The target is a LytTR family DNA-binding domain-containing protein from Alishewanella.

Target sequence: MYLKSELHYLLVVTTAGQALILANLKDAIGKCRELDGIQPHRSFWVSRSAIVRFKKLGREGVLVLHDHTEIPVSRSKVKAVQLFLEQAPLSSLSP

Starting minibinder sequence: MKFEIEKFKEELKNYFPDLSDEELELLSFSLIILVRVGKPGQPVIVTFEDEGIELELYRDGDEIVIRVYDKDRNYRKTYRIPLKELQ

This is the structural model for those sequences.
Amino acid sequence: MYLKSELHYLLVVTTAGQALILANLKDAIGKCRELDGIQPHRSFWVSRSAIVRFKKLGREGVLVLHDHTEIPVSRSKVKAVQLFLEQAPLSSLSP
Amino acid sequence: MKFEIEKFKEELKNYFPDLSDEELELLSFSLIILVRVGKPGQPVIVTFEDEGIELELYRDGDEIVIRVYDKDRNYRKTYRIPLKELQ
Repeated sequence: MYLKSELHYLLVVTTAGQALILANLKDAIGKCRELDGIQPHRSFWVSRSAIVRFKKLGREGVLVLHDHTEIPVSRSKVKAVQLFLEQAPLSSLSP
Repeated sequence: MKFEIEKFKEELKNYFPDLSDEELELLSFSLIILVRVGKPGQPVIVTFEDEGIELELYRDGDEIVIRVYDKDRNYRKTYRIPLKELQ
């Protein structure tokens, strides 16, 4: 699953379909803190389970998802993304 | 989220027994976002990849209203679900 911010909308994208919500990405991330994912760019949030690999492109990069979608990783987020991918999935911490 | 999503999925399966597990998960997440961050009177539009079925979700007081449209935008049915059943 990934979230995309578009002007006044939040787009939720999954393998099952899409949801369109009049909401703010920052608000959604803040009020859904239990989500196991990362914000690699001001306009995107990506779940850990959706990520295949990080592809570093100079000081920036992209996250490659299972459907071959490439999500941008801003310069300021590269280190955070690398550390995030070194951590165990949140689901592995639950019984 | 994982734990709360499973609760929503179980209750929603009573209303939508023909949805797949993945479809129930998208619907459940969309309802959680509607409840936590949604603006009053503003719908959430869920479109399923299979067949293009569309659900329009909104909160009406203590109820969640789900309007169902088919791929041709024909209205099919409305469900009213007490918010307490999802929590």

All structures and binding effects described here are predicted by computation rather than measured in a laboratory.

Trial 1 changes the binder's Phe29 to Glu, Arg36 to Tyr and Thr47 to Gln. In the starting design, the first reference, Phe29 rests against target Met1, Leu3, Val12 and Leu35. Arg36 forms a salt bridge with target Glu34, and Thr47 pairs its backbone with that of target Gln18. The variant is predicted to weaken binding greatly, and no reliable complex emerges. A charge on a hydrophobic patch is a plausible cause, though the three effects cannot be separated.

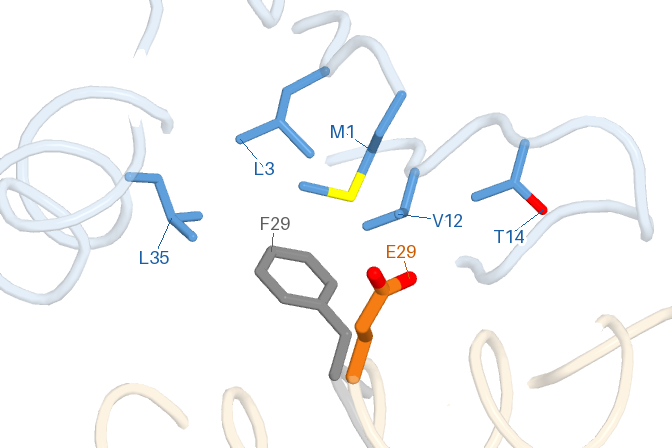
Phe29 to Glu, with the old side chain in gray, the new one in orange, and target Met1, Leu3, Val12, Thr14 and Leu35 in blue. Here and below, any dashes link polar atoms that lie close in one sampled model; the description keeps to bonds found in a majority of the models.

Trial 2 changes Glu4 to Val and Leu26 to Ile. Glu4, in the binder's first helix, lies near the similarly charged target Glu34, while Leu26, in the second helix, packs against target Gly17 and Gln18. The pair comes out far behind in the prediction. With no dependable pose, the cause is uncertain, although β-branched residues often suit helices poorly.

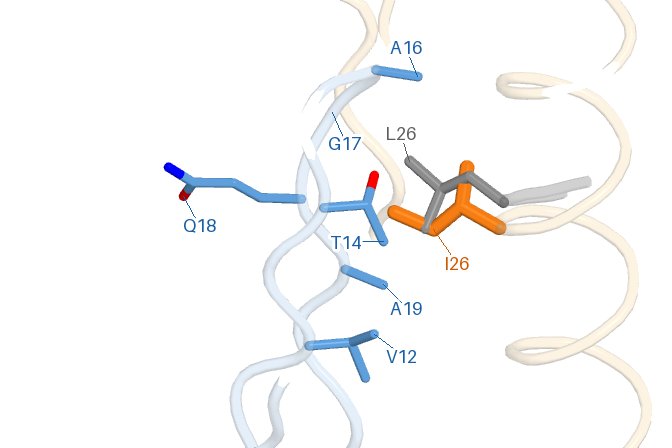
Leu26 to Ile, near target Val12, Gly17 and Gln18.

Trial 3 changes Gly41 to Glu and Ile45 to Leu. Gly41 is a loop residue without lasting target contact, and Ile45, in the binder's first strand, shares a backbone hydrogen bond with target Leu20. The variant is predicted to strengthen binding and becomes the reference. Leu45 keeps that bond, Glu41 stays off the target, and binder Met1 gains a backbone hydrogen bond to target Glu34. Contacts at the changed positions do not explain the gain.

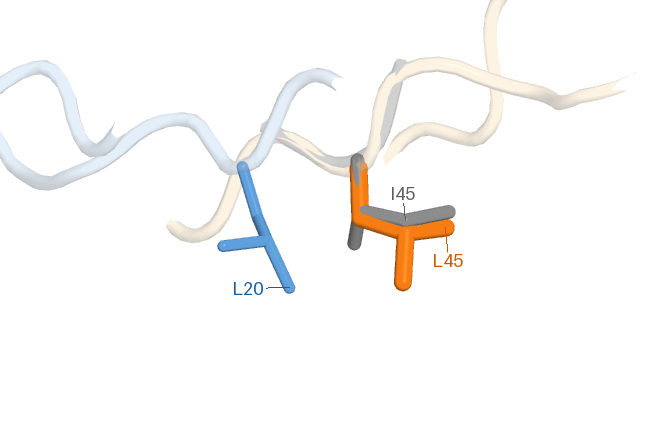
Ile45 to Leu, beside target Leu20.

Trial 4 changes the binder's Leu19 to Phe, Val44 to Ile and Lys84 to Arg. Only Val44, in the first strand, steadily touches the target, at Ile21. The combination is expected to hurt binding. Ile44 meets the same partner and the two loop positions remain out of contact, so no clear cause appears.

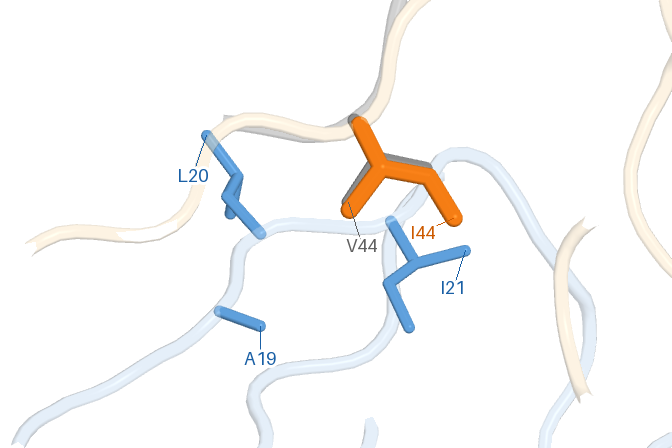
Val44 to Ile, with target Ala19, Leu20 and Ile21.

Trial 5 changes Phe29 to Tyr and Val37 to Asp, both in the second helix. Phe29 covers the hydrophobic patch, and Val37 lies against target Asp27 and Lys31. Predicted binding weakens sharply. Tyr29 only grazes target Leu35, and binder Met1 loses its contacts with target Cys32 and Glu34. Asp37 forms a salt bridge with Lys31 but sits near Asp27, so repulsion and lost packing may outweigh the new ion pair.

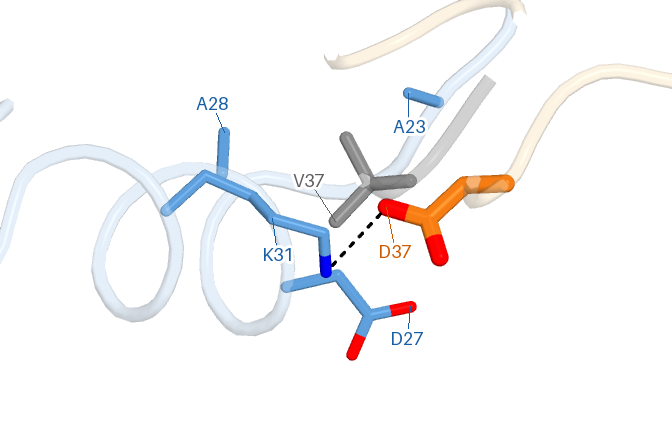
Val37 to Asp, near target Asp27, Ala28 and Lys31.

Trial 6 combines Val44 to Ile, against target Ile21, with Tyr75 to Leu, in a loop without steady target contact. It comes out behind in the prediction. Ile44 still touches Ile21, but binder Met1 loses its hydrogen bond to target Glu34. Two setbacks sharing Ile44 suggest that its extra carbon fits poorly, though neither trial isolates it.

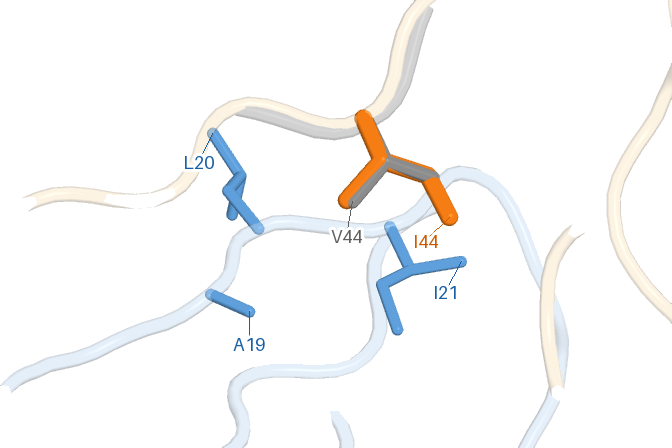
Val44 to Ile, alongside target Ala19, Leu20 and Ile21.

Trial 7 changes the binder's Glu22 to Arg and Ile33 to Lys. Both are in the second helix, where Glu22 brushes target Ala16 and Ile33 packs against target Ile21. The pair is expected to hurt binding badly and yields no trustworthy pose. Lysine probably pays a price for bringing charge into a nonpolar contact.

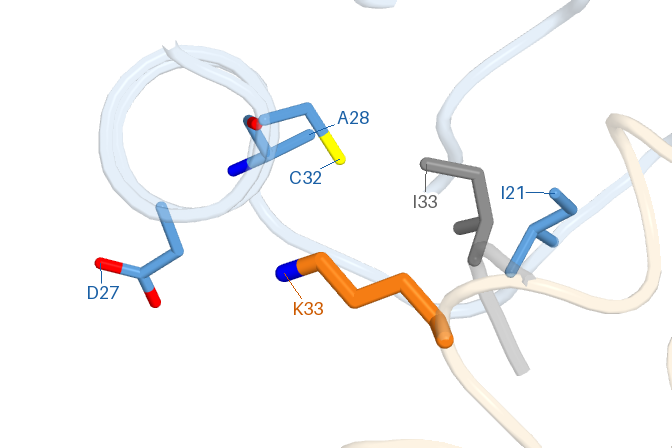
Ile33 to Lys, laid onto the reference pose near target Ile21, Ala28 and Cys32.

Trial 8 changes Leu26 to Lys, beside target Gly17 and Gln18, and Ile33 to Arg, beside target Ile21. The variant falls far behind in the prediction and cannot be placed reliably on the target. Together with trial 7, this suggests that this stretch of the helix face needs to stay hydrophobic.

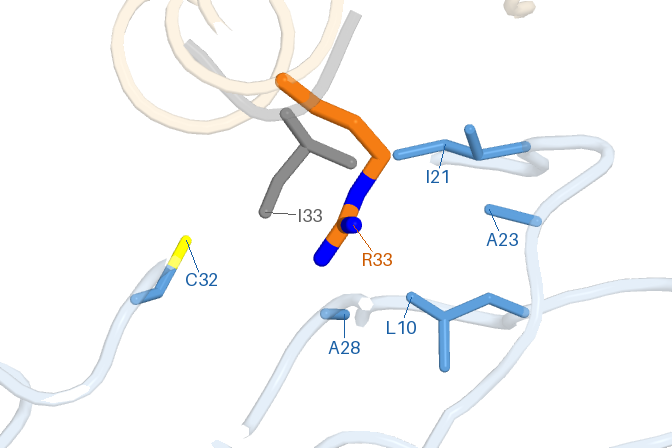
Ile33 to Arg, laid onto the reference pose near target Leu10, Ile21 and Ala28.

Trial 9 changes Phe29 to Asp, Thr47 to Glu and Glu49 to Ser. Phe29 sits on the hydrophobic patch, while Thr47 and Glu49 make backbone hydrogen bonds to target Gln18 and Ala16, respectively. The set is predicted to weaken binding. Both bonds survive, and Ser49 adds hydrogen bonds to the backbone of target Ala16 and Gly17. However, Asp29 reaches only target Met1, and binder Met1 lets go of target Cys32 and Glu34. The added bonds apparently cannot repay the lost packing.

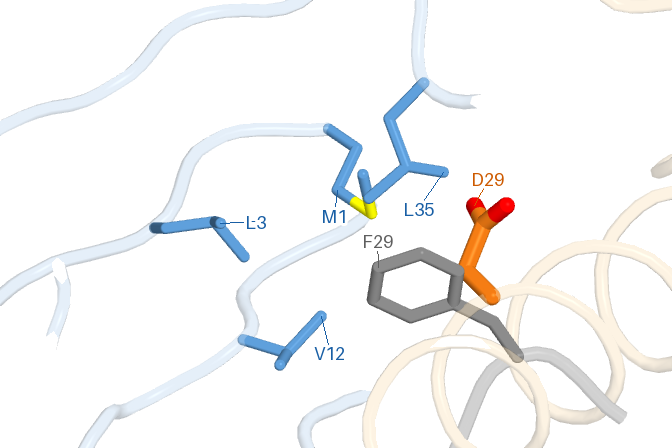
Phe29 to Asp, with target Met1, Leu3, Val12 and Leu35.

Trial 10 changes Val37, Lys39 and Thr47 each to Tyr. Val37 touches target Asp27 and Lys31, loop residue Lys39 leans on target Leu22, and Thr47 pairs with target Gln18. A large loss of binding is predicted. Tyr37 adds hydrogen bonds to target Asp27 and the Asn24 backbone, and Tyr47 keeps its pairing, but Tyr39 hardly reaches Leu22 and binder Met1 stops packing against target Glu34. Three bulky rings may disturb how the binder seats.

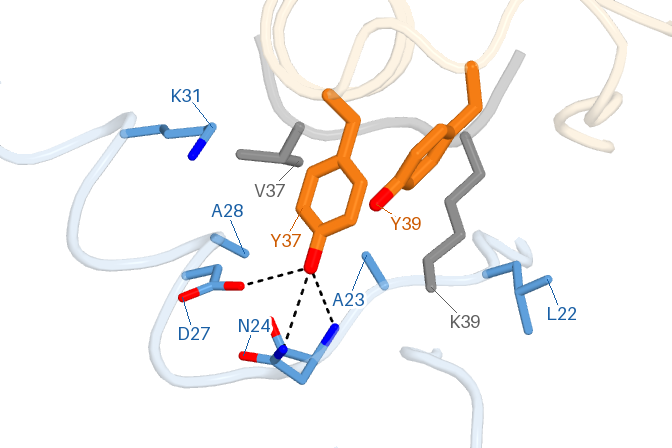
Val37 to Tyr and Lys39 to Tyr, near target Leu22, Asn24, Asp27 and Lys31.

Trial 11 changes Leu26 to Phe, against target Gly17 and Gln18, and Pro43 to Gln, in a loop that skims target Leu20. The pair comes out behind in the prediction. Phe26 spreads onto target Val12, Thr14, Ala16 and Ala19, and binder Lys39 and Gln42 gain hydrogen bonds to target Leu22. Yet Gln43 makes no lasting contact, and binder Met1 loses target Cys32 and Glu34. A larger ring may improve one end of the interface at the other's expense, or the loop may miss proline's rigidity.

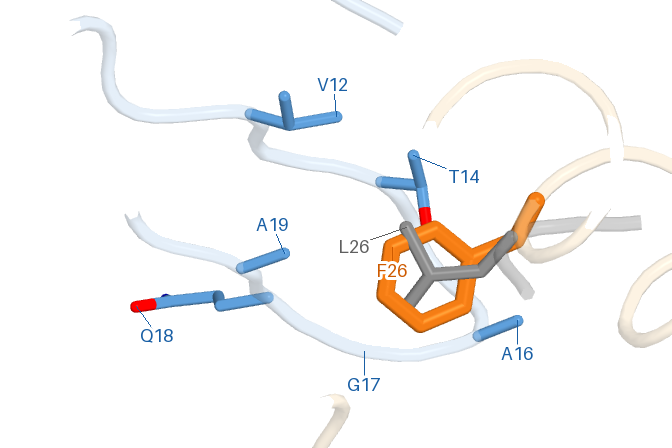
Leu26 to Phe, among target Val12, Thr14 and Ala16 through Ala19.

Trial 12 changes Arg36 to Val and Val46 to Thr. Arg36 bonds to target Glu34 and the Lys31 backbone, while Val46, in the first strand, lightly touches target Gln18 and Ala19. The variant is predicted to weaken binding greatly. Thr46 keeps those light contacts, but Val36 merely packs against Lys31, and binder Met1 again loses target Cys32 and Glu34. Giving up the polar bonds at position 36 without replacement may contribute.

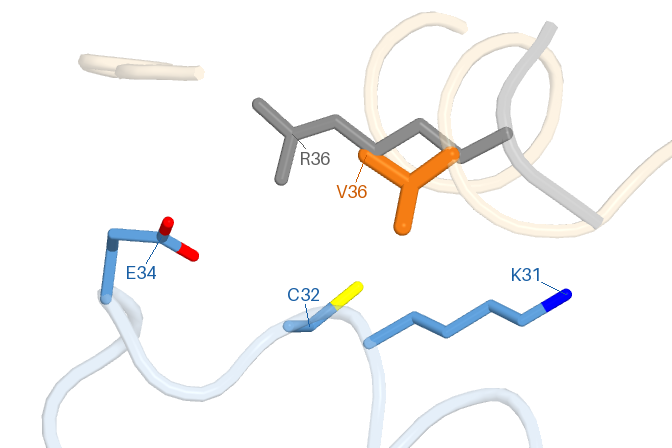
Arg36 to Val, with target Lys31, Cys32 and Glu34.

Trial 13 changes Lys39 to Ile, against target Leu22, and Phe48 to Asp, at a strand position that just reaches target Ala16 and Gly17. This is expected to hurt binding severely, and no convincing complex forms. Since Phe48 touches the target so little, one possibility is that it supports the binder's own fold.

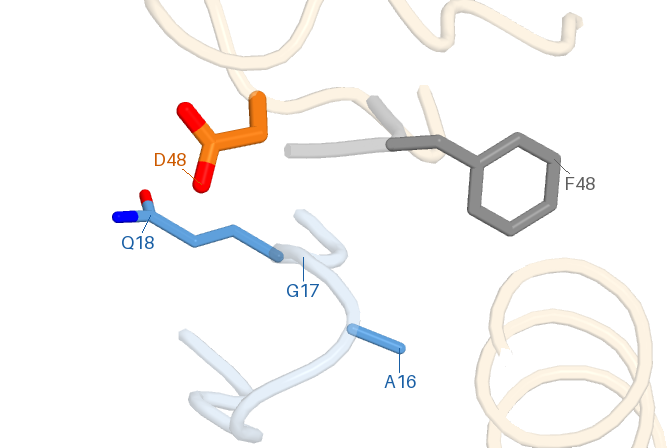
Phe48 to Asp, laid onto the reference pose beside target Ala16, Gly17 and Gln18.

Trial 14 changes Phe29 to Tyr, on the hydrophobic patch, and Ser30 to Thr, where serine grazes target Ala19 and Ile21. The pair is predicted to weaken binding. Thr30 packs more fully against both residues, but Tyr29 gives up target Leu3 and Val12, and binder Met1 loses target Cys32 and its hydrogen bond to target Glu34. As in trial 5, the patch seems to accommodate a hydroxyl poorly.

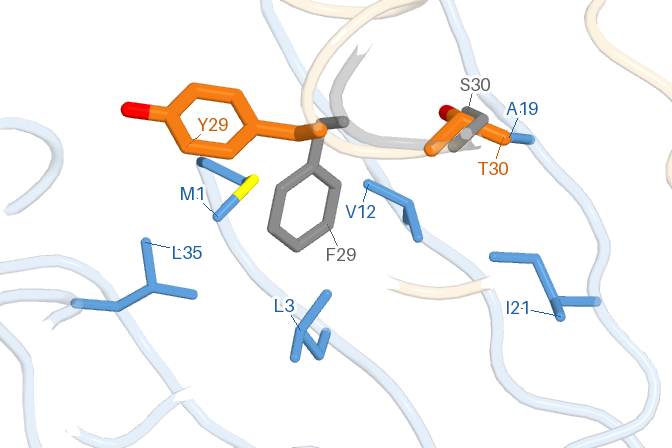
Phe29 to Tyr and Ser30 to Thr, near target Leu3, Val12, Ala19 and Ile21.

Trial 15 changes Glu11 to Gly, Arg36 to Glu and Gln42 to Ala. Binder Glu11 has no steady target contact, Arg36 bonds to target Glu34 and the Lys31 backbone, and Gln42 rests on target Leu22. The variant comes out ahead in the prediction and becomes the reference. Glu36 packs against Lys31 and forms a salt bridge with it, Ala42 still touches Leu22, and Gly11 stays clear. Binder Met1 shifts its packing to target Lys31, binder Lys2 reaches target Leu35, and Phe29 reaches target Cys32. Unlike valine, glutamate replaces one ion pair with another, which may help, although credit belongs to the three changes together.

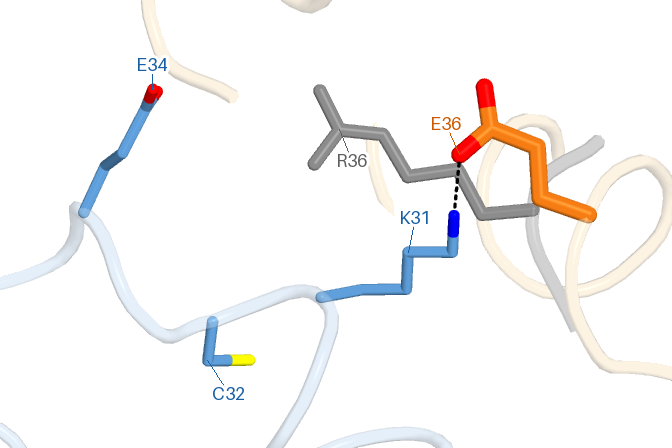
Arg36 to Glu, with target Lys31, Cys32 and Glu34.

Trial 16 changes the binder's Glu22 to Ser and Pro43 to Leu, which lightly touch target Ala16 and Leu20, respectively. Predicted binding is essentially unchanged, and the reference stands. Both contacts stay slight, with Leu43 also brushing target Leu22, and binder Leu26 gains target Ala16. These positions seem peripheral enough to tolerate this pair.

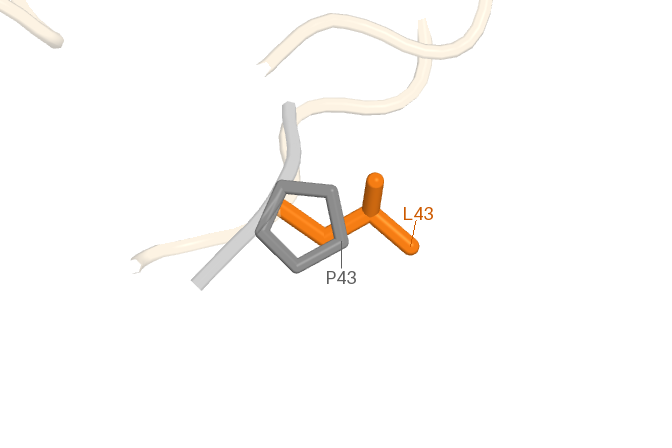
Pro43 to Leu, with no target residue close enough to be drawn.

Trial 17 changes the binder's Leu34 to Tyr, in the second helix, and Leu83 to Ile, in a loop. Neither leucine steadily touches the target. The pair is expected to help binding and is kept. Tyr34 only grazes target Ile21 and Ile83 remains out of contact, but binder Glu4 gains a salt bridge with target Lys31, and Leu26 extends onto target Val12 and Ala16. The benefit may be indirect, through a small adjustment in how the helices sit.

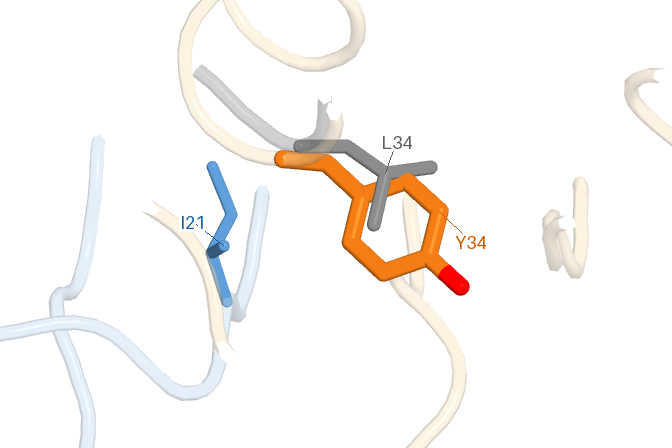
Leu34 to Tyr, beside target Ile21.

The design from trial 17 is the best overall and comes out far ahead of the start in the prediction. It carries Glu11 to Gly, Leu34 to Tyr, Arg36 to Glu, Gly41 to Glu, Gln42 to Ala, Ile45 to Leu and Leu83 to Ile.

Final sequence: MKFEIEKFKEGLKNYFPDLSDEELELLSFSLIIYVEVGKPEAPVLVTFEDEGIELELYRDGDEIVIRVYDKDRNYRKTYRIPIKELQ

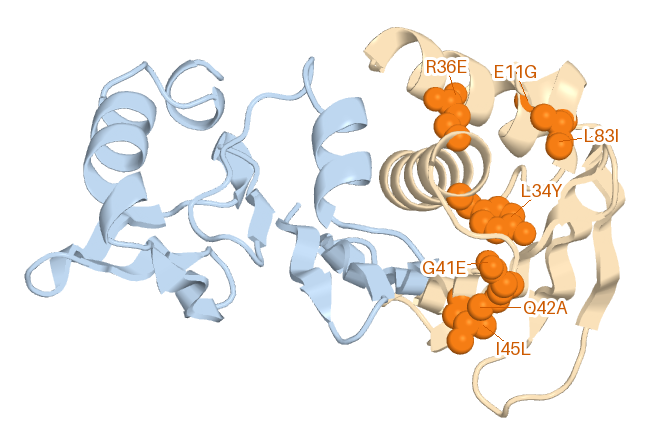
The final complex, with the target in pale blue, the binder in pale orange and the side chains that differ from the start as orange spheres.

Against this target, the predictions favor a hydrophobic helix face beside a paired strand. On the binder's helix, they favor leucine at 26 against target Val12 and Ala16 through Gln18, phenylalanine at 29 against target Met1, Leu3, Val12 and Cys32, isoleucine at 33 against target Ile21, and compact valine at 37 beside target Asp27. Binder positions 45, 47 and 49 bond through their backbones to target Leu20, Gln18 and Ala16, a pairing that survives several side-chain substitutions. Nearby, binder Val44 covers target Ile21, and Lys39 and Ala42 hold target Leu22. Acidic side chains at binder positions 4 and 36 pair with target Lys31, while the binder's N-terminus rests against target Glu34 and Leu35.

The predictions disfavor variants with charge at binder positions 26, 29, 33, 37 or 48, tyrosine at 29, or extra bulk at 26, 37 or 44, even when new contacts appear. Because every trial combines changes, these preferences for individual positions remain inferences.